# Mutating a nanobody against a ParE-like toxin domain

The target is a ParE-like toxin domain-containing protein from Nitrospirillum amazonense.

Target sequence: MQSRATKGFWRLYRQLPRNIRKSAKRAYVMWKMDPQYAALHFKRLNTKEPMYSIRVGLHYRALGLFEGDTIYWFWIGTHADYDTLIR

Starting nanobody, numbered sequentially along the chain: QVQLVESGGGLVQAGDSLRLSCAASGRTSSIRAMAWFRQAPGKEREFVAAINLRDGSTYYADSVRGRFTISKDNAKNTVNLRMNSLKSEDTAIYYCAAARFFLRIIATNALFWDYWGQGTQVTVSS

All structures and binding outcomes here are computed predictions, and none comes from a laboratory measurement.

## Arginine 32 to isoleucine

Problem: Is arginine 32 to isoleucine, in the binder's CDR1, an upgrade?

Solution: No, a predicted downgrade. Arg32 forms a salt bridge with the target's Glu67, whereas the mutant has no reliable pose. Isoleucine cannot pair with a carboxylate, which probably explains the loss. The starting sequence remains the working design.

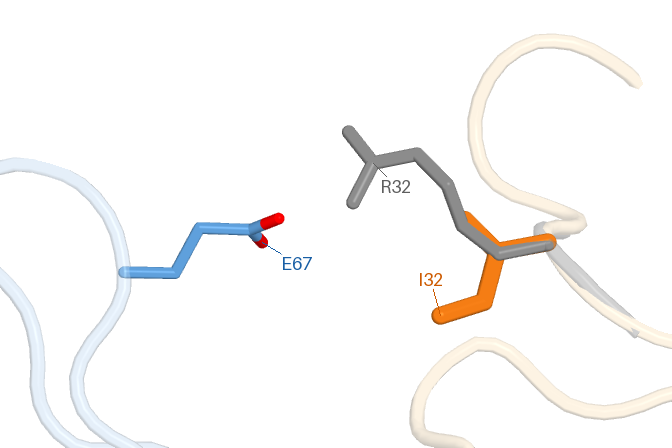
Arginine 32 (gray) to isoleucine (orange), overlaid on the earlier pose, with target Glu67 in blue. In every panel, a dashed line is a polar contact in that particular model; only those that persist from model to model count as bonds in the text.

## Arginine 54 to glutamate and tyrosine 115 to lysine

Problem: Could arginine 54 to glutamate in CDR2, with tyrosine 115 to lysine in CDR3, weaken the interaction?

Solution: Yes, the pair is predicted to weaken it. Arg54 has no consistent partner, while Tyr115 rests against target Lys7. The mutant's placement is uncertain. A lysine beside Lys7 might be repelled, but either mutation could be responsible.

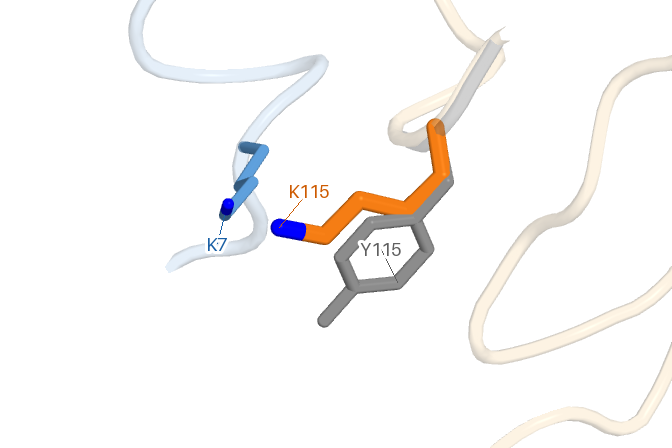
Tyrosine 115 to lysine, overlaid on the earlier pose beside target Lys7.

## Aspartate 114 to histidine

Problem: Suppose aspartate 114 to histidine is introduced into CDR3. What happens to binding?

Solution: It is expected to weaken. Asp114 hydrogen-bonds to the backbone of target Lys7 and Gly8, lies against Lys7, and bonds to Arg11 through its own backbone. The mutant finds no convincing pose, suggesting that a small acid suits this helix better than a mostly neutral ring.

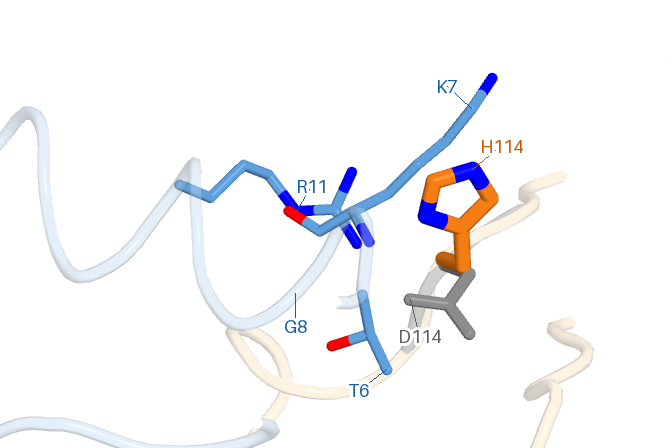
Aspartate 114 to histidine, overlaid on the earlier pose near target Lys7, Gly8 and Arg11.

## Phenylalanine 112 to glutamine

Problem: Before phenylalanine 112 to glutamine goes on the order sheet, does this CDR3 mutation hurt binding?

Solution: No, it is actually predicted to help. Phe112 presses against target Phe74, whereas Gln112 hydrogen-bonds to that residue's backbone, plausibly satisfying an exposed polar group on the strand. Meanwhile, binder Leu111 shifts from target Leu12 to Arg11, and binder Asp114 loses its bonds to the target's Lys7 and Gly8. This mutant becomes the working design.

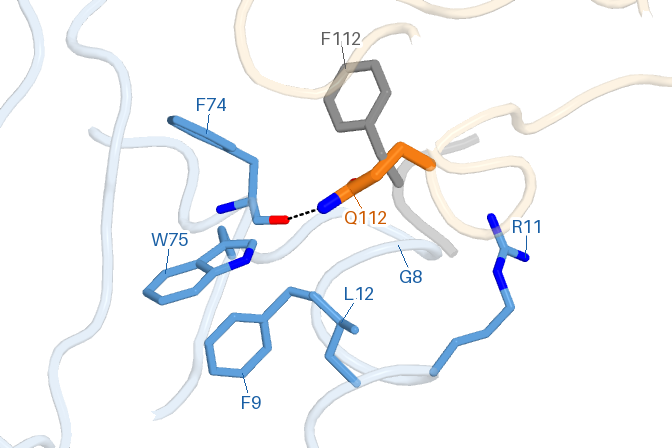
Phenylalanine 112 to glutamine, with target Arg11, Leu12, Phe74 and Trp75.

## Tryptophan 113 to tyrosine

Problem: Does tryptophan 113 to tyrosine, next along CDR3, compromise recognition of the target?

Solution: No, modelled recognition improves. In the working design Trp113 only grazes target Arg11, while Tyr113 hydrogen-bonds to it through its backbone. The smaller ring may let the main chain settle closer, although binder Leu111 stops packing against Arg11. Tyr113 is carried forward.

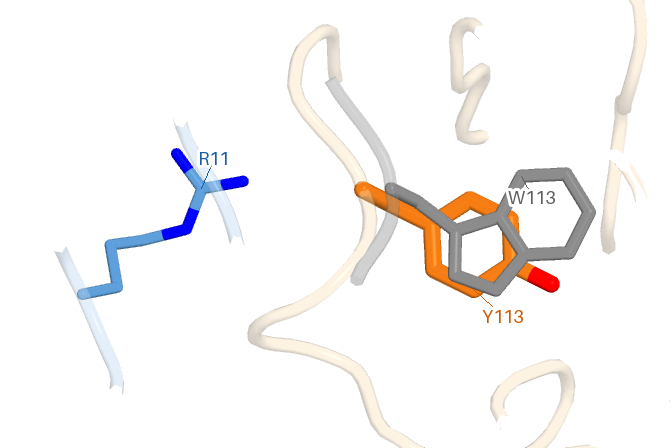
Tryptophan 113 to tyrosine beside target Arg11.

## Isoleucine 105 to serine and leucine 111 to aspartate

Problem: Is isoleucine 105 to serine with leucine 111 to aspartate, both in CDR3, an upgrade?

Solution: No, a large predicted downgrade. Ile105 nestles among target Met51, Phe74 and Leu85, and the backbone of Leu111 bonds to target Arg11. The mutant cannot be placed reliably. Losing hydrophobic surface is a likely cause, though the two effects cannot be separated.

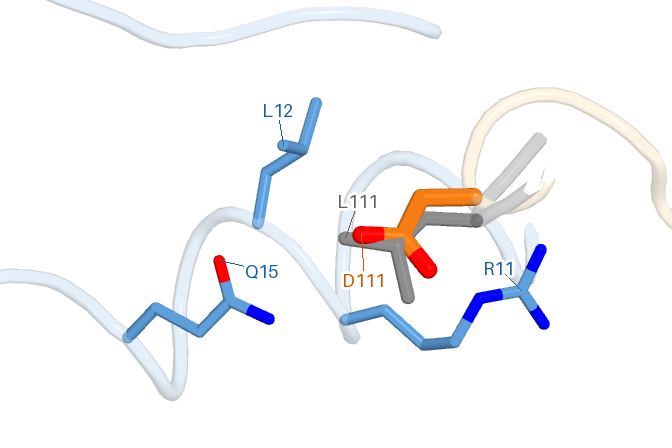
Leucine 111 to aspartate, with target Arg11, Leu12 and Gln15.

## Isoleucine 106 to threonine

Problem: Could isoleucine 106 to threonine, in CDR3, weaken the interaction?

Solution: Yes, it is predicted to weaken it greatly. Both side chains branch at the beta carbon and both sit against target Phe74, so the contacts do not explain the drop. The working design keeps Ile106.

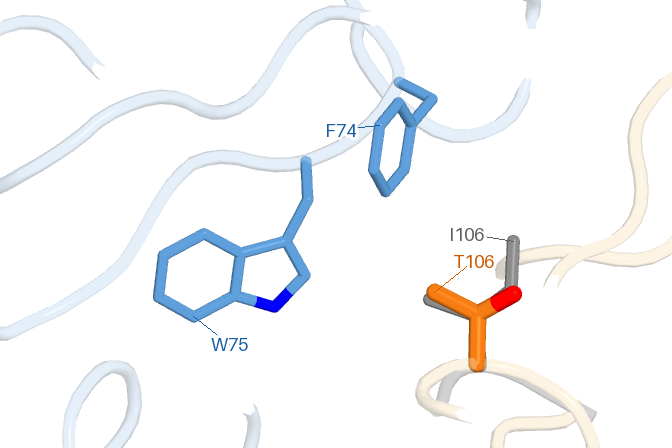
Isoleucine 106 to threonine beside target Phe74 and Trp75.

## Glutamine 112 to asparagine

Problem: Suppose glutamine 112 to asparagine is introduced. What happens to binding?

Solution: It is expected to weaken sharply. Gln112 hydrogen-bonds to the backbone of target Phe74, and the mutant has no dependable pose. Asparagine offers the same amide on a chain one carbon shorter, so it probably falls short of the strand.

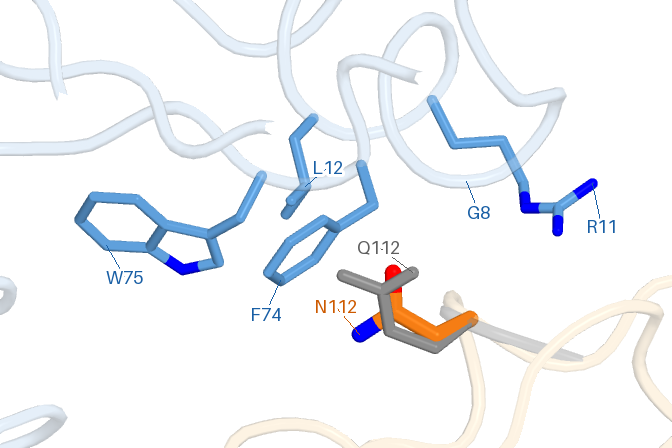
Glutamine 112 to asparagine, overlaid on the earlier pose near target Leu12, Phe74 and Trp75.

## Leucine 103 to alanine and aspartate 114 to asparagine

Problem: Before we order leucine 103 to alanine with aspartate 114 to asparagine, does this CDR3 pair hurt binding?

Solution: Yes, predicted binding suffers badly. Leu103 leans on target Glu49 and Phe74, while Asp114 touches target Lys7 and now forms a salt bridge with Arg11. No clear pose emerges for the mutant. The lost bulk, the lost charge or both may be to blame.

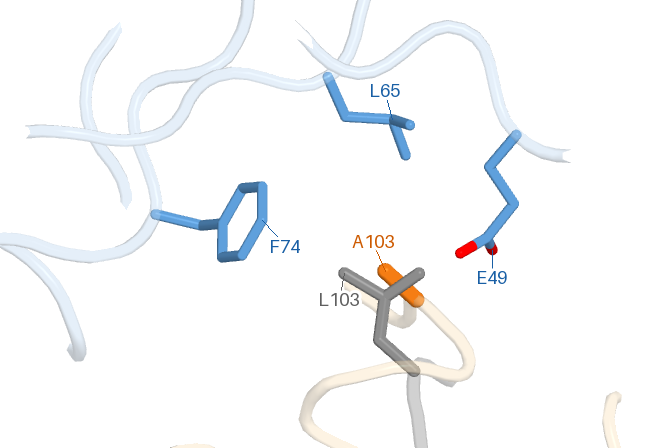
Leucine 103 to alanine, with target Glu49, Leu65 and Phe74.

## Isoleucine 106 to threonine and alanine 110 to proline

Problem: Does isoleucine 106 to threonine, combined with alanine 110 to proline in CDR3, compromise recognition?

Solution: No, predicted recognition improves. Thr106 meets target Phe74 as isoleucine does, and neither Ala110 nor Pro110 has a lasting target contact. Binder Leu111 regains its packing against target Arg11.

Threonine alone fares much worse in the same working design, so proline makes the difference here, perhaps by restricting the loop to a favorable shape. Whether proline would help without threonine is untested. Both join the working design.

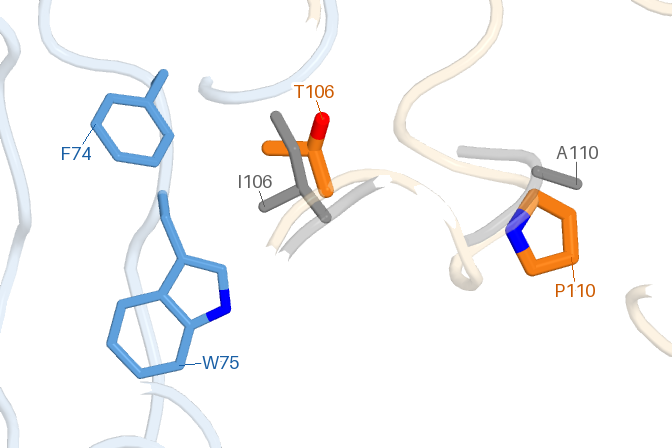
Isoleucine 106 to threonine and alanine 110 to proline, with target Phe74 and Trp75.

## Leucine 111 to serine and tyrosine 113 to leucine

Problem: Is leucine 111 to serine with tyrosine 113 to leucine an upgrade?

Solution: No, a steep computed downgrade. Both original residues bond to target Arg11 through their backbones, and Leu111 also lies against target Arg11 and Leu12. The mutant retains those backbone groups yet lacks a trustworthy pose, so one or both original side chains may help position them.

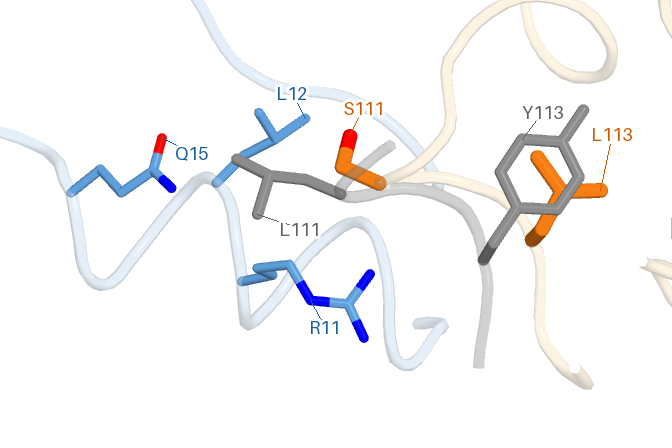
Leucine 111 to serine and tyrosine 113 to leucine, with target Arg11, Leu12 and Gln15.

## Asparagine 109 to isoleucine

Problem: Could asparagine 109 to isoleucine, in CDR3, weaken the interaction?

Solution: Yes, the modelled interaction is much weaker. Asn109 just brushes target Leu12, and Ile109 also skims Trp75 and Leu85. Binder Thr106 gains contact with target Trp75, but Ile105 loses target Leu85 and Tyr113 loses its bond to target Arg11. Glancing contacts seem to come at the cost of better ones.

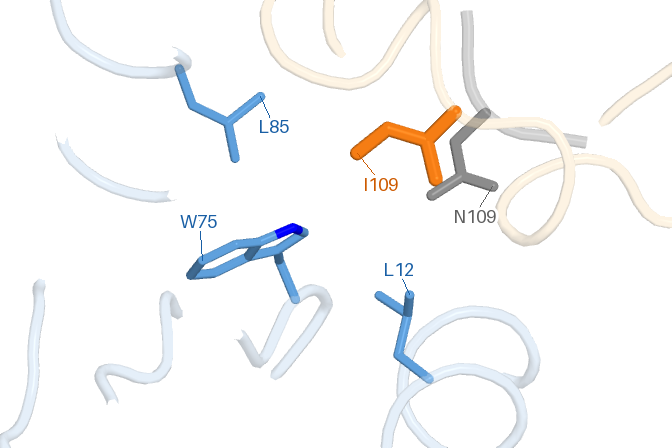
Asparagine 109 to isoleucine, with target Leu12, Trp75 and Leu85.

## Leucine 103 to valine

Problem: Suppose leucine 103 to valine is introduced. What happens to binding?

Solution: It is predicted to fall steeply. Leu103 now spans target Leu65 and Phe74, whereas the shorter valine reaches only Phe74. Binder Phe101 and Thr106 pick up target Tyr72 and Trp75 respectively, but binder Tyr113 loses its bond to Arg11. Leucine's reach may keep the whole loop seated.

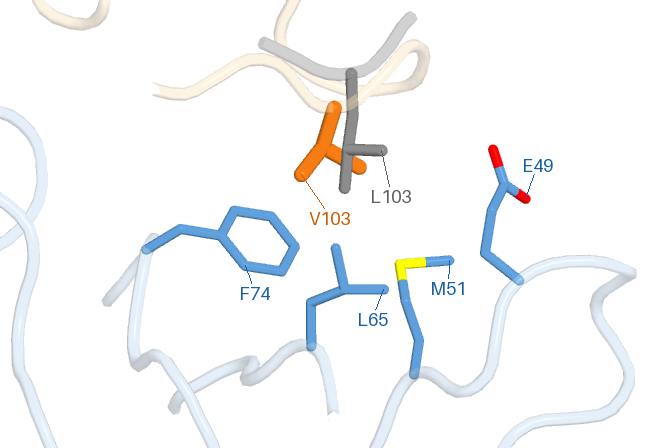
Leucine 103 to valine, with target Glu49, Met51, Leu65 and Phe74.

## Arginine 104 to alanine

Problem: Before arginine 104 to alanine goes on the order sheet, does this CDR3 mutation hurt binding?

Solution: Yes, computed binding suffers severely. Arg104 makes only faint contact with target Leu85, yet the mutant has no credible pose. The contacts leave this unexplained, though arginine might support the loop's shape.

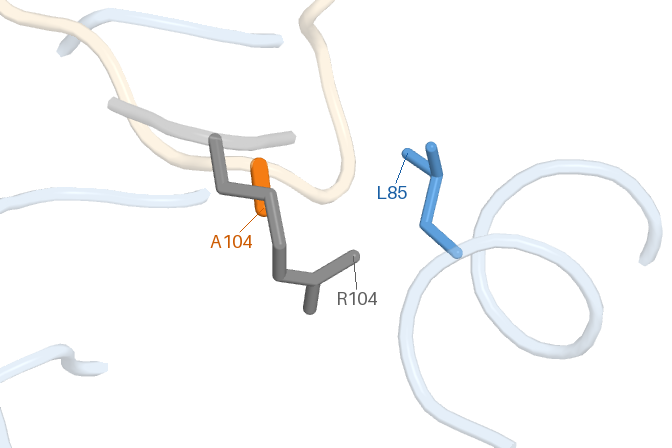
Arginine 104 to alanine beside target Leu85.

## Phenylalanine 101 to methionine

Problem: Does phenylalanine 101 to methionine, in CDR3, compromise recognition?

Solution: Yes, predicted recognition is heavily compromised. Phe101 covers target Thr6, Leu65 and Phe74, while the mutant's pose is unresolved. Methionine is also hydrophobic, so the ring's flat, rigid shape probably matters.

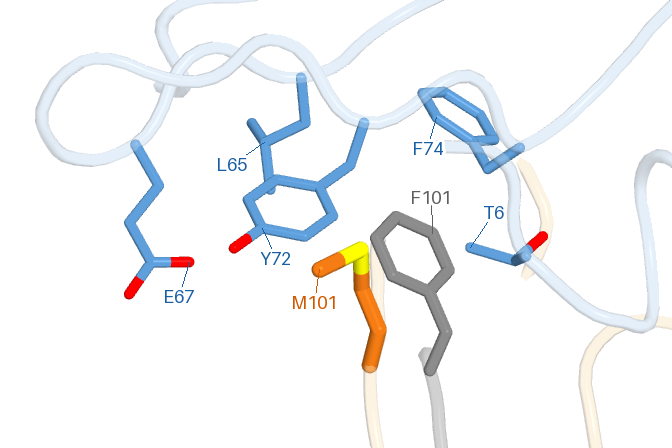
Phenylalanine 101 to methionine, with target Thr6, Leu65, Tyr72 and Phe74.

## Threonine 106 to glutamine

Problem: Is threonine 106 to glutamine an upgrade?

Solution: No, a major predicted downgrade. Thr106 rests on target Phe74, and the mutant cannot be positioned with confidence. A long, flexible amide may fit poorly where a compact side chain sits.

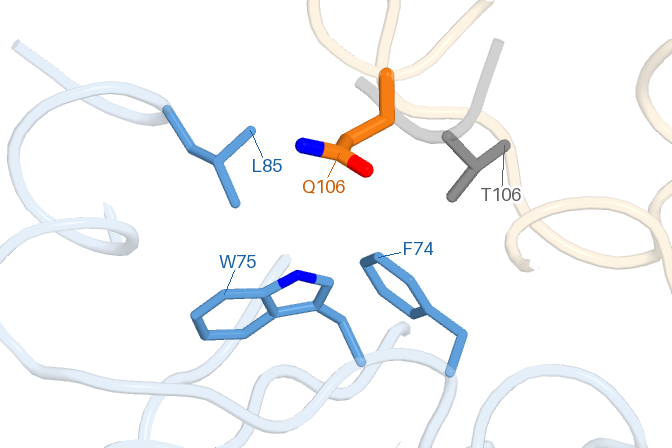
Threonine 106 to glutamine, with target Phe74, Trp75 and Leu85.

## Isoleucine 105 to serine and aspartate 114 to glutamate

Problem: Could isoleucine 105 to serine with aspartate 114 to glutamate weaken the interaction?

Solution: Yes, it is expected to be far weaker. Ile105 contacts target Met51, Phe74 and Leu85, and Asp114 pairs with target Arg11, but the mutant has no settled pose. Serine removes hydrophobic bulk, while glutamate moves the charge outward. Both mutants containing Ser105 fare badly, but neither isolates it.

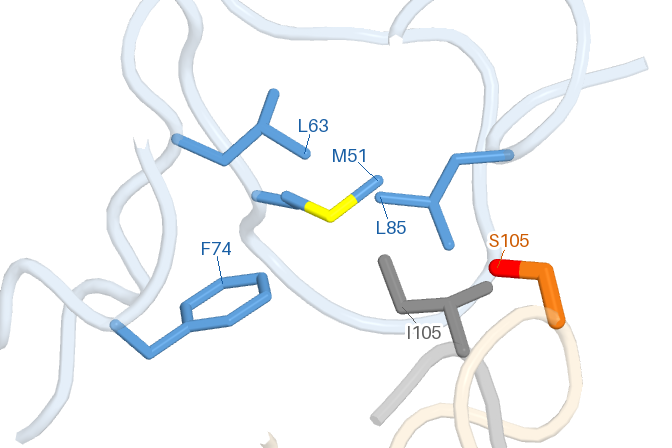
Isoleucine 105 to serine, with target Met51, Leu63, Phe74 and Leu85.

## Asparagine 109 to aspartate

Problem: Suppose asparagine 109 to aspartate is introduced. What happens to binding?

Solution: It is predicted to weaken greatly. Asn109 scarcely reaches target Leu12, and the mutant's placement is uncertain. That light contact explains little, though a charge near a hydrophobic surface may be costly.

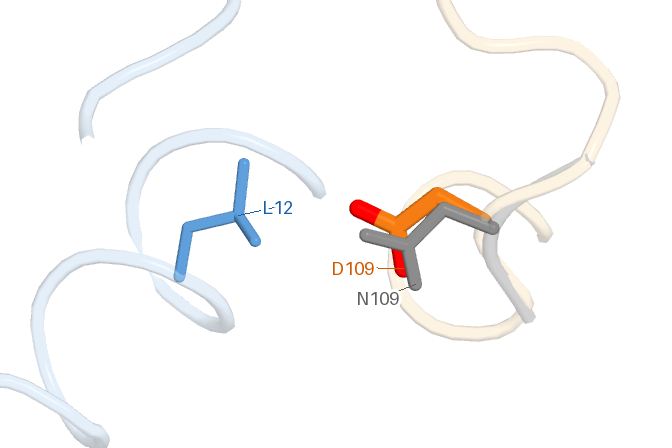
Asparagine 109 to aspartate, overlaid on the earlier pose beside target Leu12.

## What this target wants from a binder

The best design combines isoleucine 106 to threonine, alanine 110 to proline, phenylalanine 112 to glutamine and tryptophan 113 to tyrosine. It is predicted to bind far better than the starting nanobody, with a confidently modelled interface.

Final sequence: QVQLVESGGGLVQAGDSLRLSCAASGRTSSIRAMAWFRQAPGKEREFVAAINLRDGSTYYADSVRGRFTISKDNAKNTVNLRMNSLKSEDTAIYYCAAARFFLRITATNPLQYDYWGQGTQVTVSS

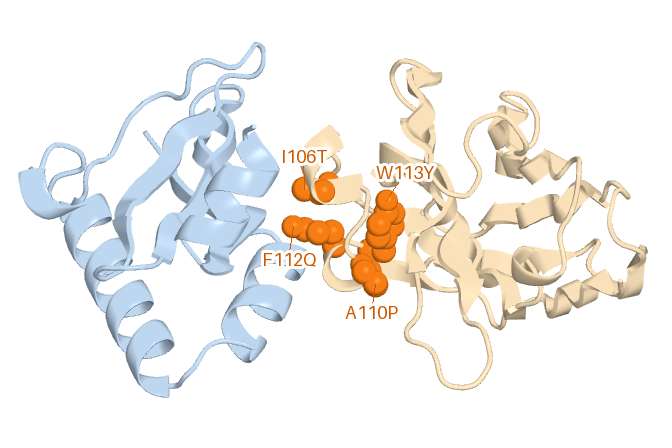
The final complex, with the target pale blue, the binder pale orange and the mutated side chains as orange spheres.

The predictions favor a CDR3 that covers the hydrophobic patch around target Phe74, including Met51, Leu65 and Leu85. On the binder, that means an aromatic ring at 101, leucine's reach at 103, probably a hydrophobic residue at 105, and a compact one at 106, where threonine is favored only alongside Pro110. Position 112 does best with an amide long enough to reach the backbone of Phe74.

At the target's Arg11, the favored arrangement uses backbone hydrogen bonds from binder Leu111 and Tyr113 and a salt bridge from Asp114. In CDR1, Arg32 supplies a positive partner for target Glu67.

The predictions argue against shortening binder residues 103 or 112, removing the ring at 101 or the charge at 32, and placing histidine at 114. They also favor keeping Arg104 and Asn109, where every replacement tried is costly despite how little these residues touch the target.